# Nanobody substitutions against a Herbaspirillum HEAT repeat protein

The binder covers a mostly helical surface of a HEAT repeat domain-containing protein from Herbaspirillum, where aromatic and aliphatic side chains lie among polar and acidic ones. The binder is a 114-residue nanobody. Nothing here has been made or tested: structures and outcomes alike are computed.

Target sequence: MYKLYDEYLGRDFSSDYWSDEGISQAGLILSRFTDSDWSALATSCLGKPEKWGIRCAETLGDIQSYNAILVLLQLLKSVNSDIRVAVLDSIRSHLSSAAYISPHVQEITDAVAQIRESRGVDHIVNLVLTSIEKQMVRLQMG

Starting nanobody: QVQLQESGGGLVQAGGSLRLSCAASGSTGRFFAMGWYRQAPGKQREFVAISNLLGPKYAGSVKGRFTISRDNAKNTVYLQMNSLEPEDTAVYYCNVVLDGANYWGQGTQVTVSA

In silico complex, binder last:
Amino acid sequence: MYKLYDEYLGRDFSSDYWSDEGISQAGLILSRFTDSDWSALATSCLGKPEKWGIRCAETLGDIQSYNAILVLLQLLKSVNSDIRVAVLDSIRSHLSSAAYISPHVQEITDAVAQIRESRGVDHIVNLVLTSIEKQMVRLQMG
Amino acid sequence: QVQLQESGGGLVQAGGSLRLSCAASGSTGRFFAMGWYRQAPGKQREFVAISNLLGPKYAGSVKGRFTISRDNAKNTVYLQMNSLEPEDTAVYYCNVVLDGANYWGQGTQVTVSA
Repeated sequence: MYKLYDEYLGRDFSSDYWSDEGISQAGLILSRFTDSDWSALATSCLGKPEKWGIRCAETLGDIQSYNAILVLLQLLKSVNSDIRVAVLDSIRSHLSSAAYISPHVQEITDAVAQIRESRGVDHIVNLVLTSIEKQMVRLQMG
Repeated sequence: QVQLQESGGGLVQAGGSLRLSCAASGSTGRFFAMGWYRQAPGKQREFVAISNLLGPKYAGSVKGRFTISRDNAKNTVYLQMNSLEPEDTAVYYCNVVLDGANYWGQGTQVTVSA
């Protein structure tokens, strides 16, 4: 299933098609992933183009599993700030899963701080970062 | 069906050591992740340590004192706990991840006396 997902994310979609149908179809492929497929995704995702990385991050936001969170954390290591922002936006969907997030609180906190130190962070990105910071404080306070 | 059995808990004086074990049965495959959480009386369950494909991670409060390891042939995860403090007193739970599902053990009591 990993190869099918990889090829699907690389297709030439319009933004409208991706938003309307592409994300859902990619989610169906992910629903059939084994742990071997998740491991292949986690080890390969940083070598992919920007658009692929953003799509990967977007599709993982709705997959409620530790496997999805681990891949998102790999993508968070990207040198591409647009990918890192997309990853953080998707991590917001997982913050209700304290058992899944708590091992990685420091890594997420550091990534938020790094993006805030970037020049030119827009208002929408700042809202995403603030939302994450509030929820991370709640997880640490118990 | 995955079954988890923790062992190695008990009573120890501050500064002492314990080694927790968690044996998983009911699966022949490798677990995606194996880890330890703990819950003190009146507190929420908190992360202690996890072992996954990215290597070990530790809670800040235990880093340098606790070491997680695993034996994939036995489907067993270990937690070596050194320099124990009274604040480490809790029920310690094993957690494993297989095919997107979490499995939890029943827990083992660790009590660290002053």

Numbering is sequential along each chain and follows no antibody scheme. Initially, CDR1 lies against the target's Asp35, Trp38 and Tyr66, CDR2 stretches from its Ser39 and Leu70 to Glu107, and CDR3 meets its Asp35, Tyr66 and Tyr100. Each round makes a substitution in the parent, the best design so far, and is compared with it.

## Round 1: Leu54Glu

Provided Leu54Glu is present, the binder's hold on the target is predicted to loosen. In the parent, this CDR2 leucine rests on the target's Leu70 and Gln74, whereas the variant cannot be placed reliably. A carboxylate is probably a poor neighbour for the nonpolar Leu70. Leucine stays.

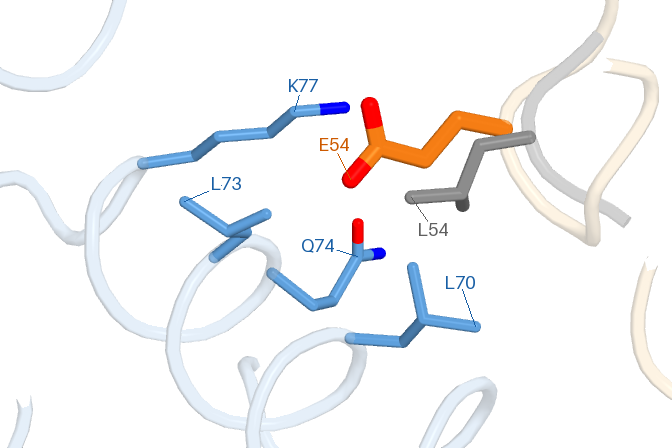
Leu54Glu beside the target's Leu70, Leu73, Gln74 and Lys77, with the old side chain gray, the new one orange and target residues blue. In every panel, a dashed line is a polar contact in that particular model; some don't hold up in repeat predictions, and the text doesn't count them.

## Round 2: Leu98Phe

As far as predicted binding goes, Leu98Phe is detrimental. The CDR3 leucine only grazes the target's Asp35, and with phenylalanine the binding position becomes uncertain. A bulky ring with no hydrogen-bonding group may offer that acid little. The parent is kept.

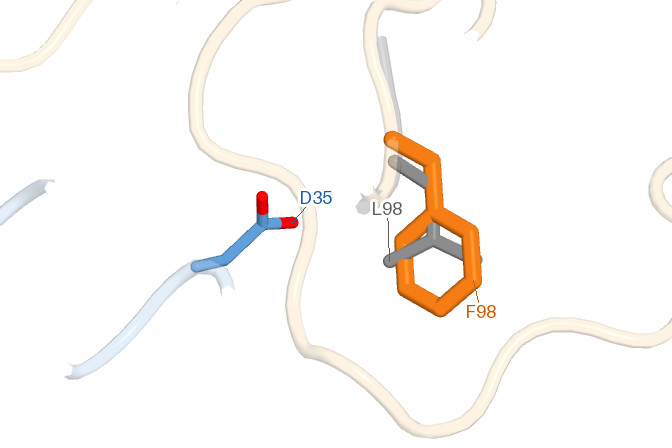
Leu98Phe near the target's Asp35, with the variant laid onto the parent's pose.

## Round 3: Asn52Gly

According to the structural model, Asn52Gly decreases binding. The CDR2 asparagine hydrogen-bonds to the target's Tyr66 and touches Leu70. Glycine has no side chain for either job, which may explain why no dependable pose emerges. It is dropped.

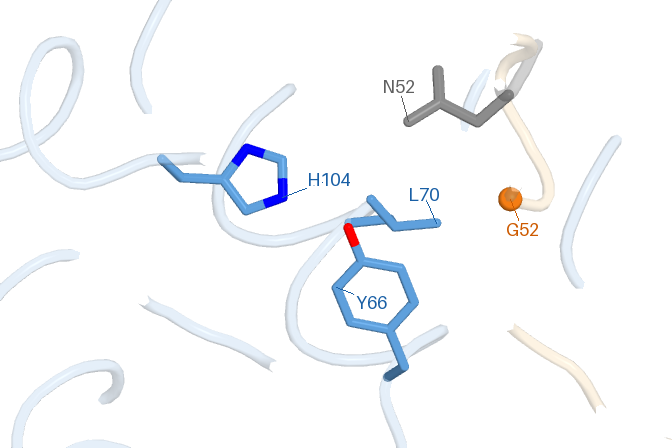
Asn52Gly with the target's Tyr66, Leu70 and His104.

## Round 4: Leu98His

With Leu98His present, the binder's hold is expected to tighten. Where leucine hardly reaches the target's Asp35, histidine hydrogen-bonds to it. The binder's Phe32 also gains a backbone hydrogen bond to Asp35, while its Tyr37 and Asp99 gain contact with the target's Ala99 and Thr34, respectively. Given the phenylalanine result, the ring's polarity seems to be what helps. This variant becomes the parent.

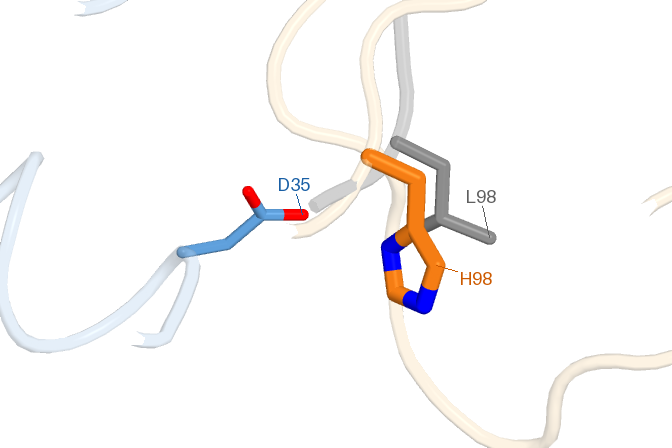
Leu98His next to the target's Asp35.

## Round 5: Asp99Tyr

For predicted binding, Asp99Tyr is strongly detrimental. The binder's Asp99, in CDR3, touches the target's Thr34 and hydrogen-bonds with Asp35 through both its own backbone and the target's. Tyrosine removes the like-charge pairing with Asp35, yet leaves the complex poorly defined. The short side chain's fit apparently outweighs any repulsion, and aspartate remains.

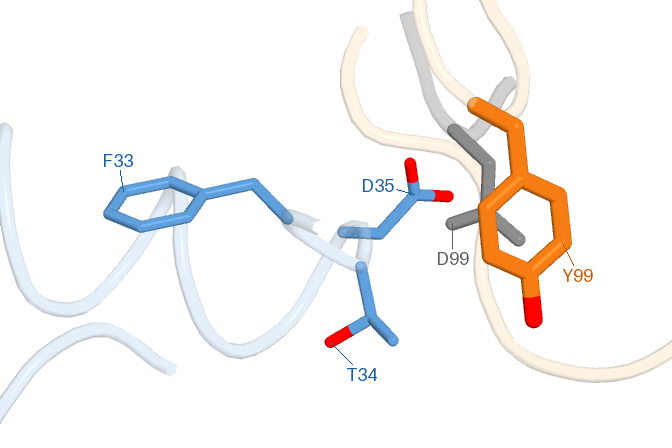
Asp99Tyr alongside the target's Phe33, Thr34 and Asp35.

## Round 6: Asn52Asp

The model indicates that Asn52Asp increases binding. Aspartate is shaped much like asparagine and preserves the hydrogen bond to the target's Tyr66 and the contact with Leu70. Nearby, the binder's Lys57 gains a hydrogen bond to the target's His104, which may account for the improvement. Asp52 is carried forward alongside His98.

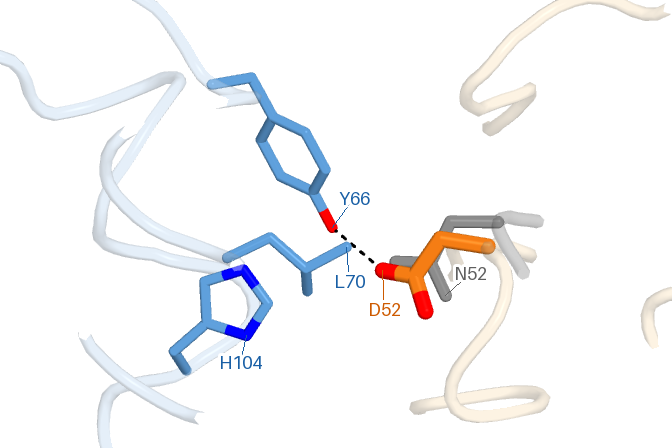
Asn52Asp among the target's Tyr66, Leu70 and His104.

## Round 7: Lys57Asp

If Lys57Asp is present, the predicted hold loosens sharply. This CDR2 lysine lies against the target's His104, hydrogen-bonds to it and forms a salt bridge with Glu107. The variant has no trustworthy pose, plausibly because a short acid cannot replace those bonds and would repel Glu107. Lysine is retained.

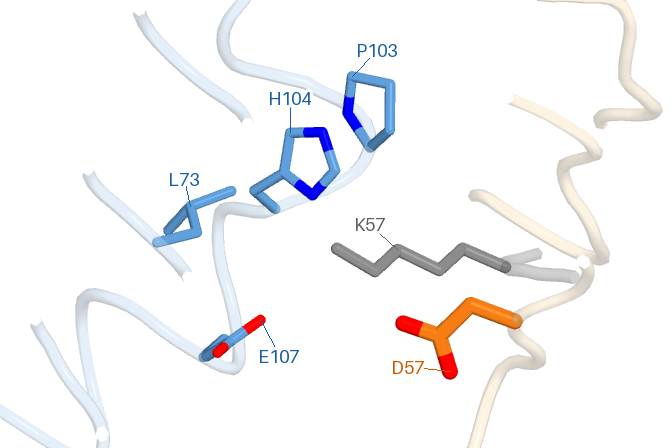
Lys57Asp facing the target's Leu73, Pro103, His104 and Glu107.

## Round 8: Asp52Ala

In terms of computed binding, Asp52Ala is highly detrimental. Alanine's methyl group cannot reproduce aspartate's hydrogen bond to the target's Tyr66 and offers Leu70 less surface. As with glycine, the binder's placement is unresolved, suggesting that the polar group matters. The parent stands.

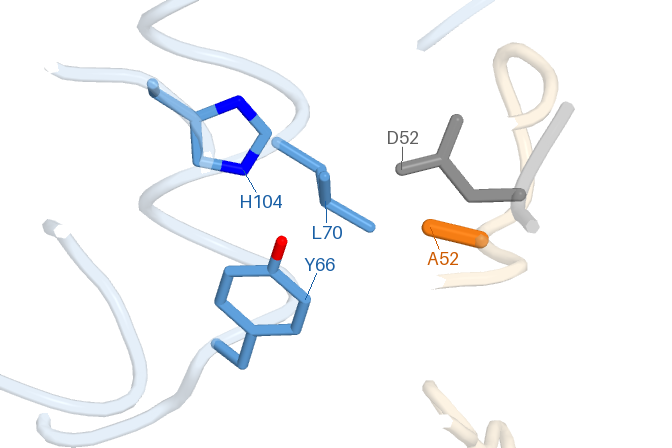
Asp52Ala shown with the target's Tyr66, Leu70 and His104.

## Round 9: Phe32Tyr

By the model's account, Phe32Tyr decreases binding. The CDR1 phenylalanine nestles among the target's Asp35, Trp38, Tyr66, Asn67 and Leu70. Tyrosine merely brushes Asp35 and Asn67, perhaps because its hydroxyl does not fit. The binder shifts toward the target's Ala99, Tyr100 and Ser102, while its Ile50 loses Tyr66 and its Leu53 loses Ala42 and Leu70. Phenylalanine stays.

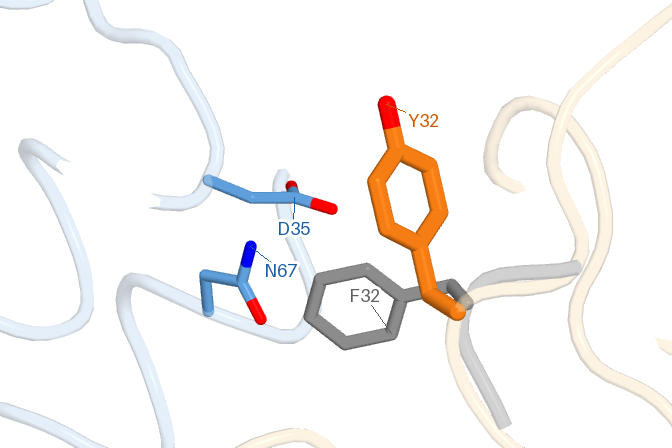
Phe32Tyr near the target's Asp35 and Asn67, with the parent laid onto the new pose.

## Round 10: Lys57Pro

With Lys57Pro in place, the hold is predicted to slacken greatly. Proline cannot supply lysine's bonds to the target's His104 and Glu107, and no credible complex results. Since a neutral residue also fares badly here, losing lysine's reach and charge is the likely common cause, though proline may distort the backbone too. The parent is unchanged.

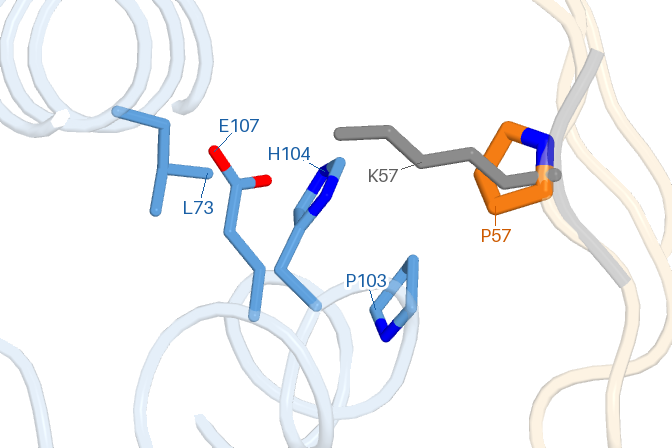
Lys57Pro opposite the target's Leu73, Pro103, His104 and Glu107.

## Round 11: Phe32Gln

As far as modelled binding goes, Phe32Gln is roughly neutral. Glutamine gives up most of phenylalanine's contacts but stays against the target's Tyr66 and hydrogen-bonds to Ser65. The pose moves: the binder's Leu53 trades the target's Ala42 for Trp38, its Val97 gains Tyr100, and its Ile50 leaves Tyr66. The new interactions seem to offset the losses, in a way tyrosine's do not. Without a clear gain, Phe32 remains.

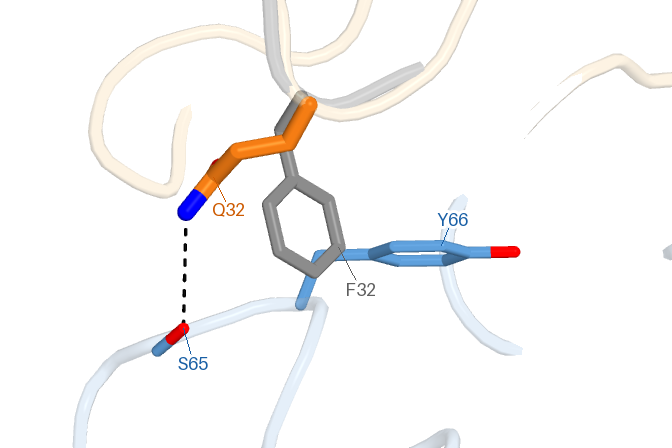
Phe32Gln by the target's Ser65 and Tyr66, with the parent superimposed on the new pose.

## Round 12: Asp52Val

According to the model, Asp52Val greatly decreases binding. Valine is close to aspartate in size and might still touch the target's Leu70, but it cannot hydrogen-bond to Tyr66. The pose is again doubtful, so filling the space appears insufficient. Aspartate is kept.

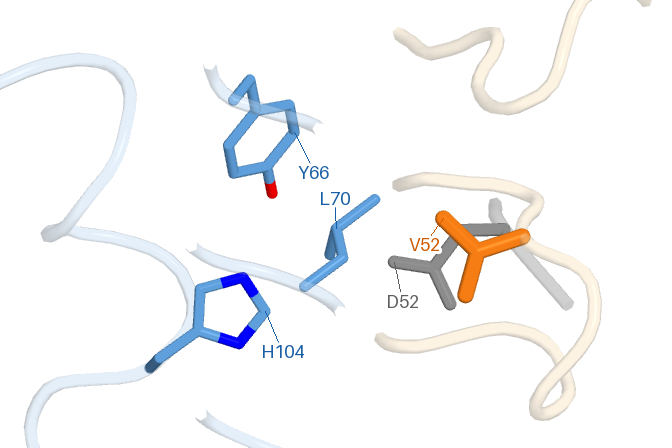
Asp52Val beside the target's Tyr66, Leu70 and His104.

## Round 13: Leu54Phe

Provided Leu54Phe is present, the predicted hold tightens markedly. Phenylalanine keeps leucine's contacts with the target's Leu70 and Gln74 and extends to Ala42. The binder's Leu53 withdraws from Ala42 and Leu70, and its Gly100 loses a backbone hydrogen bond to the target's Asn67. The broad ring probably covers this largely nonpolar patch well enough to outweigh those losses. Phe54 joins Asp52 and His98 in the new parent.

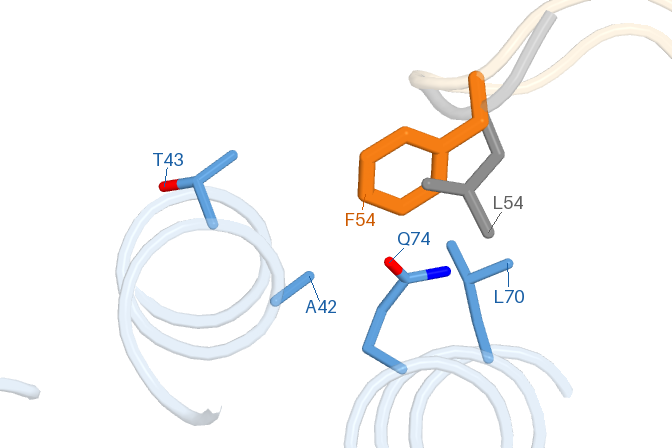
Leu54Phe against the target's Ala42, Thr43, Leu70 and Gln74.

## Round 14: Phe54Ile

For computed binding, Phe54Ile is very detrimental. Isoleucine touches the target's Leu70 and Gln74 but falls short of Ala42, and the binder's Asp52 lies less snugly against Tyr66. The binder's Leu53 regains Leu70 and its Gln44 hydrogen-bonds to the backbone of the target's Gly142, without making up the difference. Reach seems to matter as well as hydrophobicity. Phe54 stays.

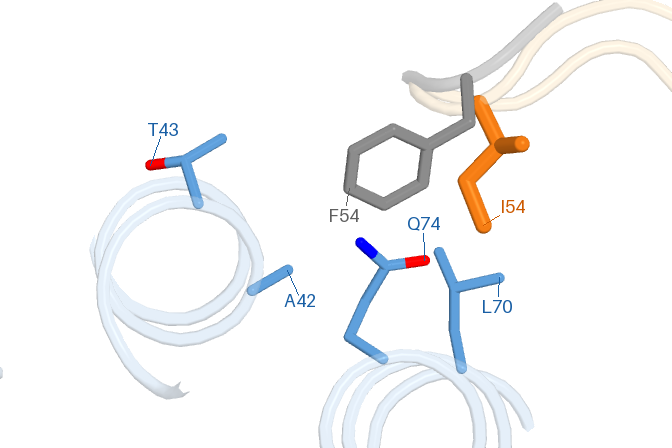
Phe54Ile with the target's Ala42, Thr43, Leu70 and Gln74.

## Round 15: Gly100Leu

In the structural model, Gly100Leu reduces binding substantially. The CDR3 glycine skims the target's Asp35, Trp38, Ser65 and Asn67. Leucine instead leans on Gln64 and Ser65, and the binder's Asp99 loses the target's Thr34. The contacts hardly explain so large a drop, although the loop may need glycine's small size or flexibility. Leucine is discarded.

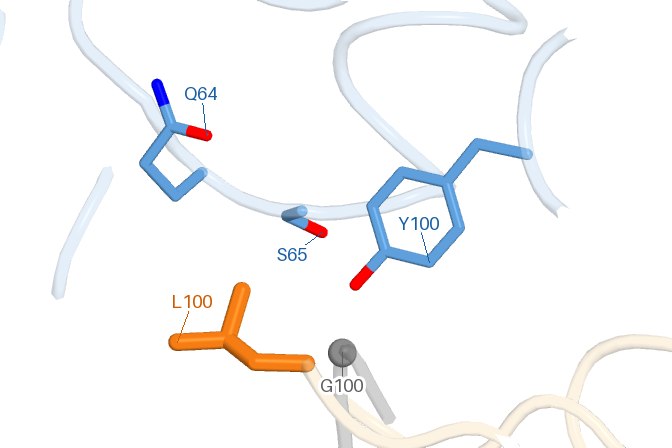
Gly100Leu near the target's Gln64, Ser65 and Tyr100, with the parent laid onto the new pose.

## Round 16: Gly100Pro

When Gly100Pro is present, the hold is expected to loosen considerably. Glycine's light contacts give way to a backbone hydrogen bond with the target's Tyr100, and the binder shifts. Despite some new contacts elsewhere, its Phe32 loses the target's Trp38 and Tyr66 and the backbone bond to Asp35. Like leucine, proline may deny the loop a shape that glycine allows. Glycine remains.

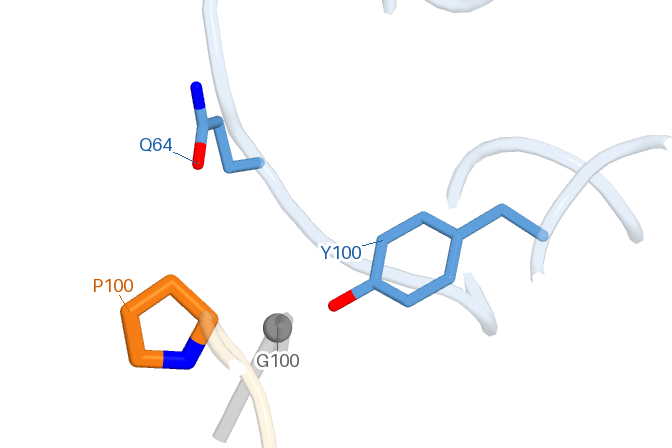
Gly100Pro with the target's Gln64 and Tyr100, the parent superimposed on the new pose.

## Round 17: Val97Ile

As far as predicted binding goes, Val97Ile is about neutral. Both branched, nonpolar residues sit against the target's Tyr66 from CDR3, and the binder's Phe32 picks up contact with the target's Ser39. The extra carbon seems tolerated but adds little, so valine is kept.

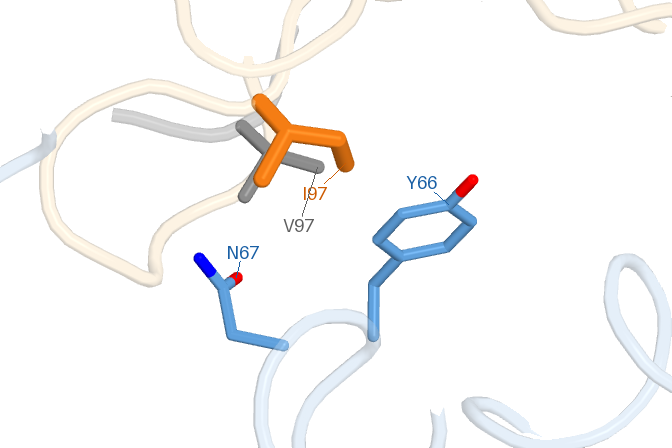
Val97Ile next to the target's Tyr66 and Asn67.

## The resulting design

The best design is Asn52Asp + Leu54Phe + Leu98His. It is predicted to bind far better than the starting nanobody, and its interface is modelled with confidence.

Final sequence: QVQLQESGGGLVQAGGSLRLSCAASGSTGRFFAMGWYRQAPGKQREFVAISDLFGPKYAGSVKGRFTISRDNAKNTVYLQMNSLEPEDTAVYYCNVVHDGANYWGQGTQVTVSA

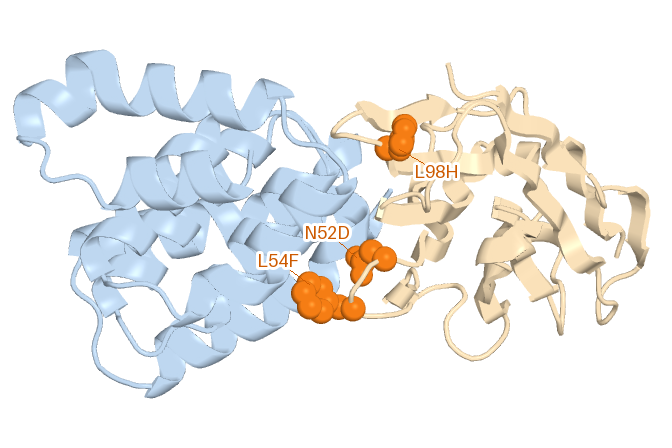
The whole final complex, with the target pale blue, the binder pale orange and the side chains that differ from the start as orange spheres.

## What this target wants from a binder

In CDR2, the predictions favor a short hydrogen-bonding side chain at position 52 for the target's Tyr66, with aspartate ahead of asparagine. They favor phenylalanine at 54, spanning the target's Ala42, Leu70 and Gln74, and lysine at 57 for its His104 and Glu107.

In CDR3, they favor histidine at 98 and aspartate at 99, both bonding to the target's Asp35, followed by glycine at 100. Valine or isoleucine suits position 97 against the target's Tyr66. In CDR1, Phe32 makes broad contact, though glutamine does about as well in a shifted pose.

The predictions argue against glycine or nonpolar residues at binder position 52, glutamate or isoleucine at 54, aspartate or proline at 57, phenylalanine at 98, tyrosine at 32 or 99, and leucine or proline at 100.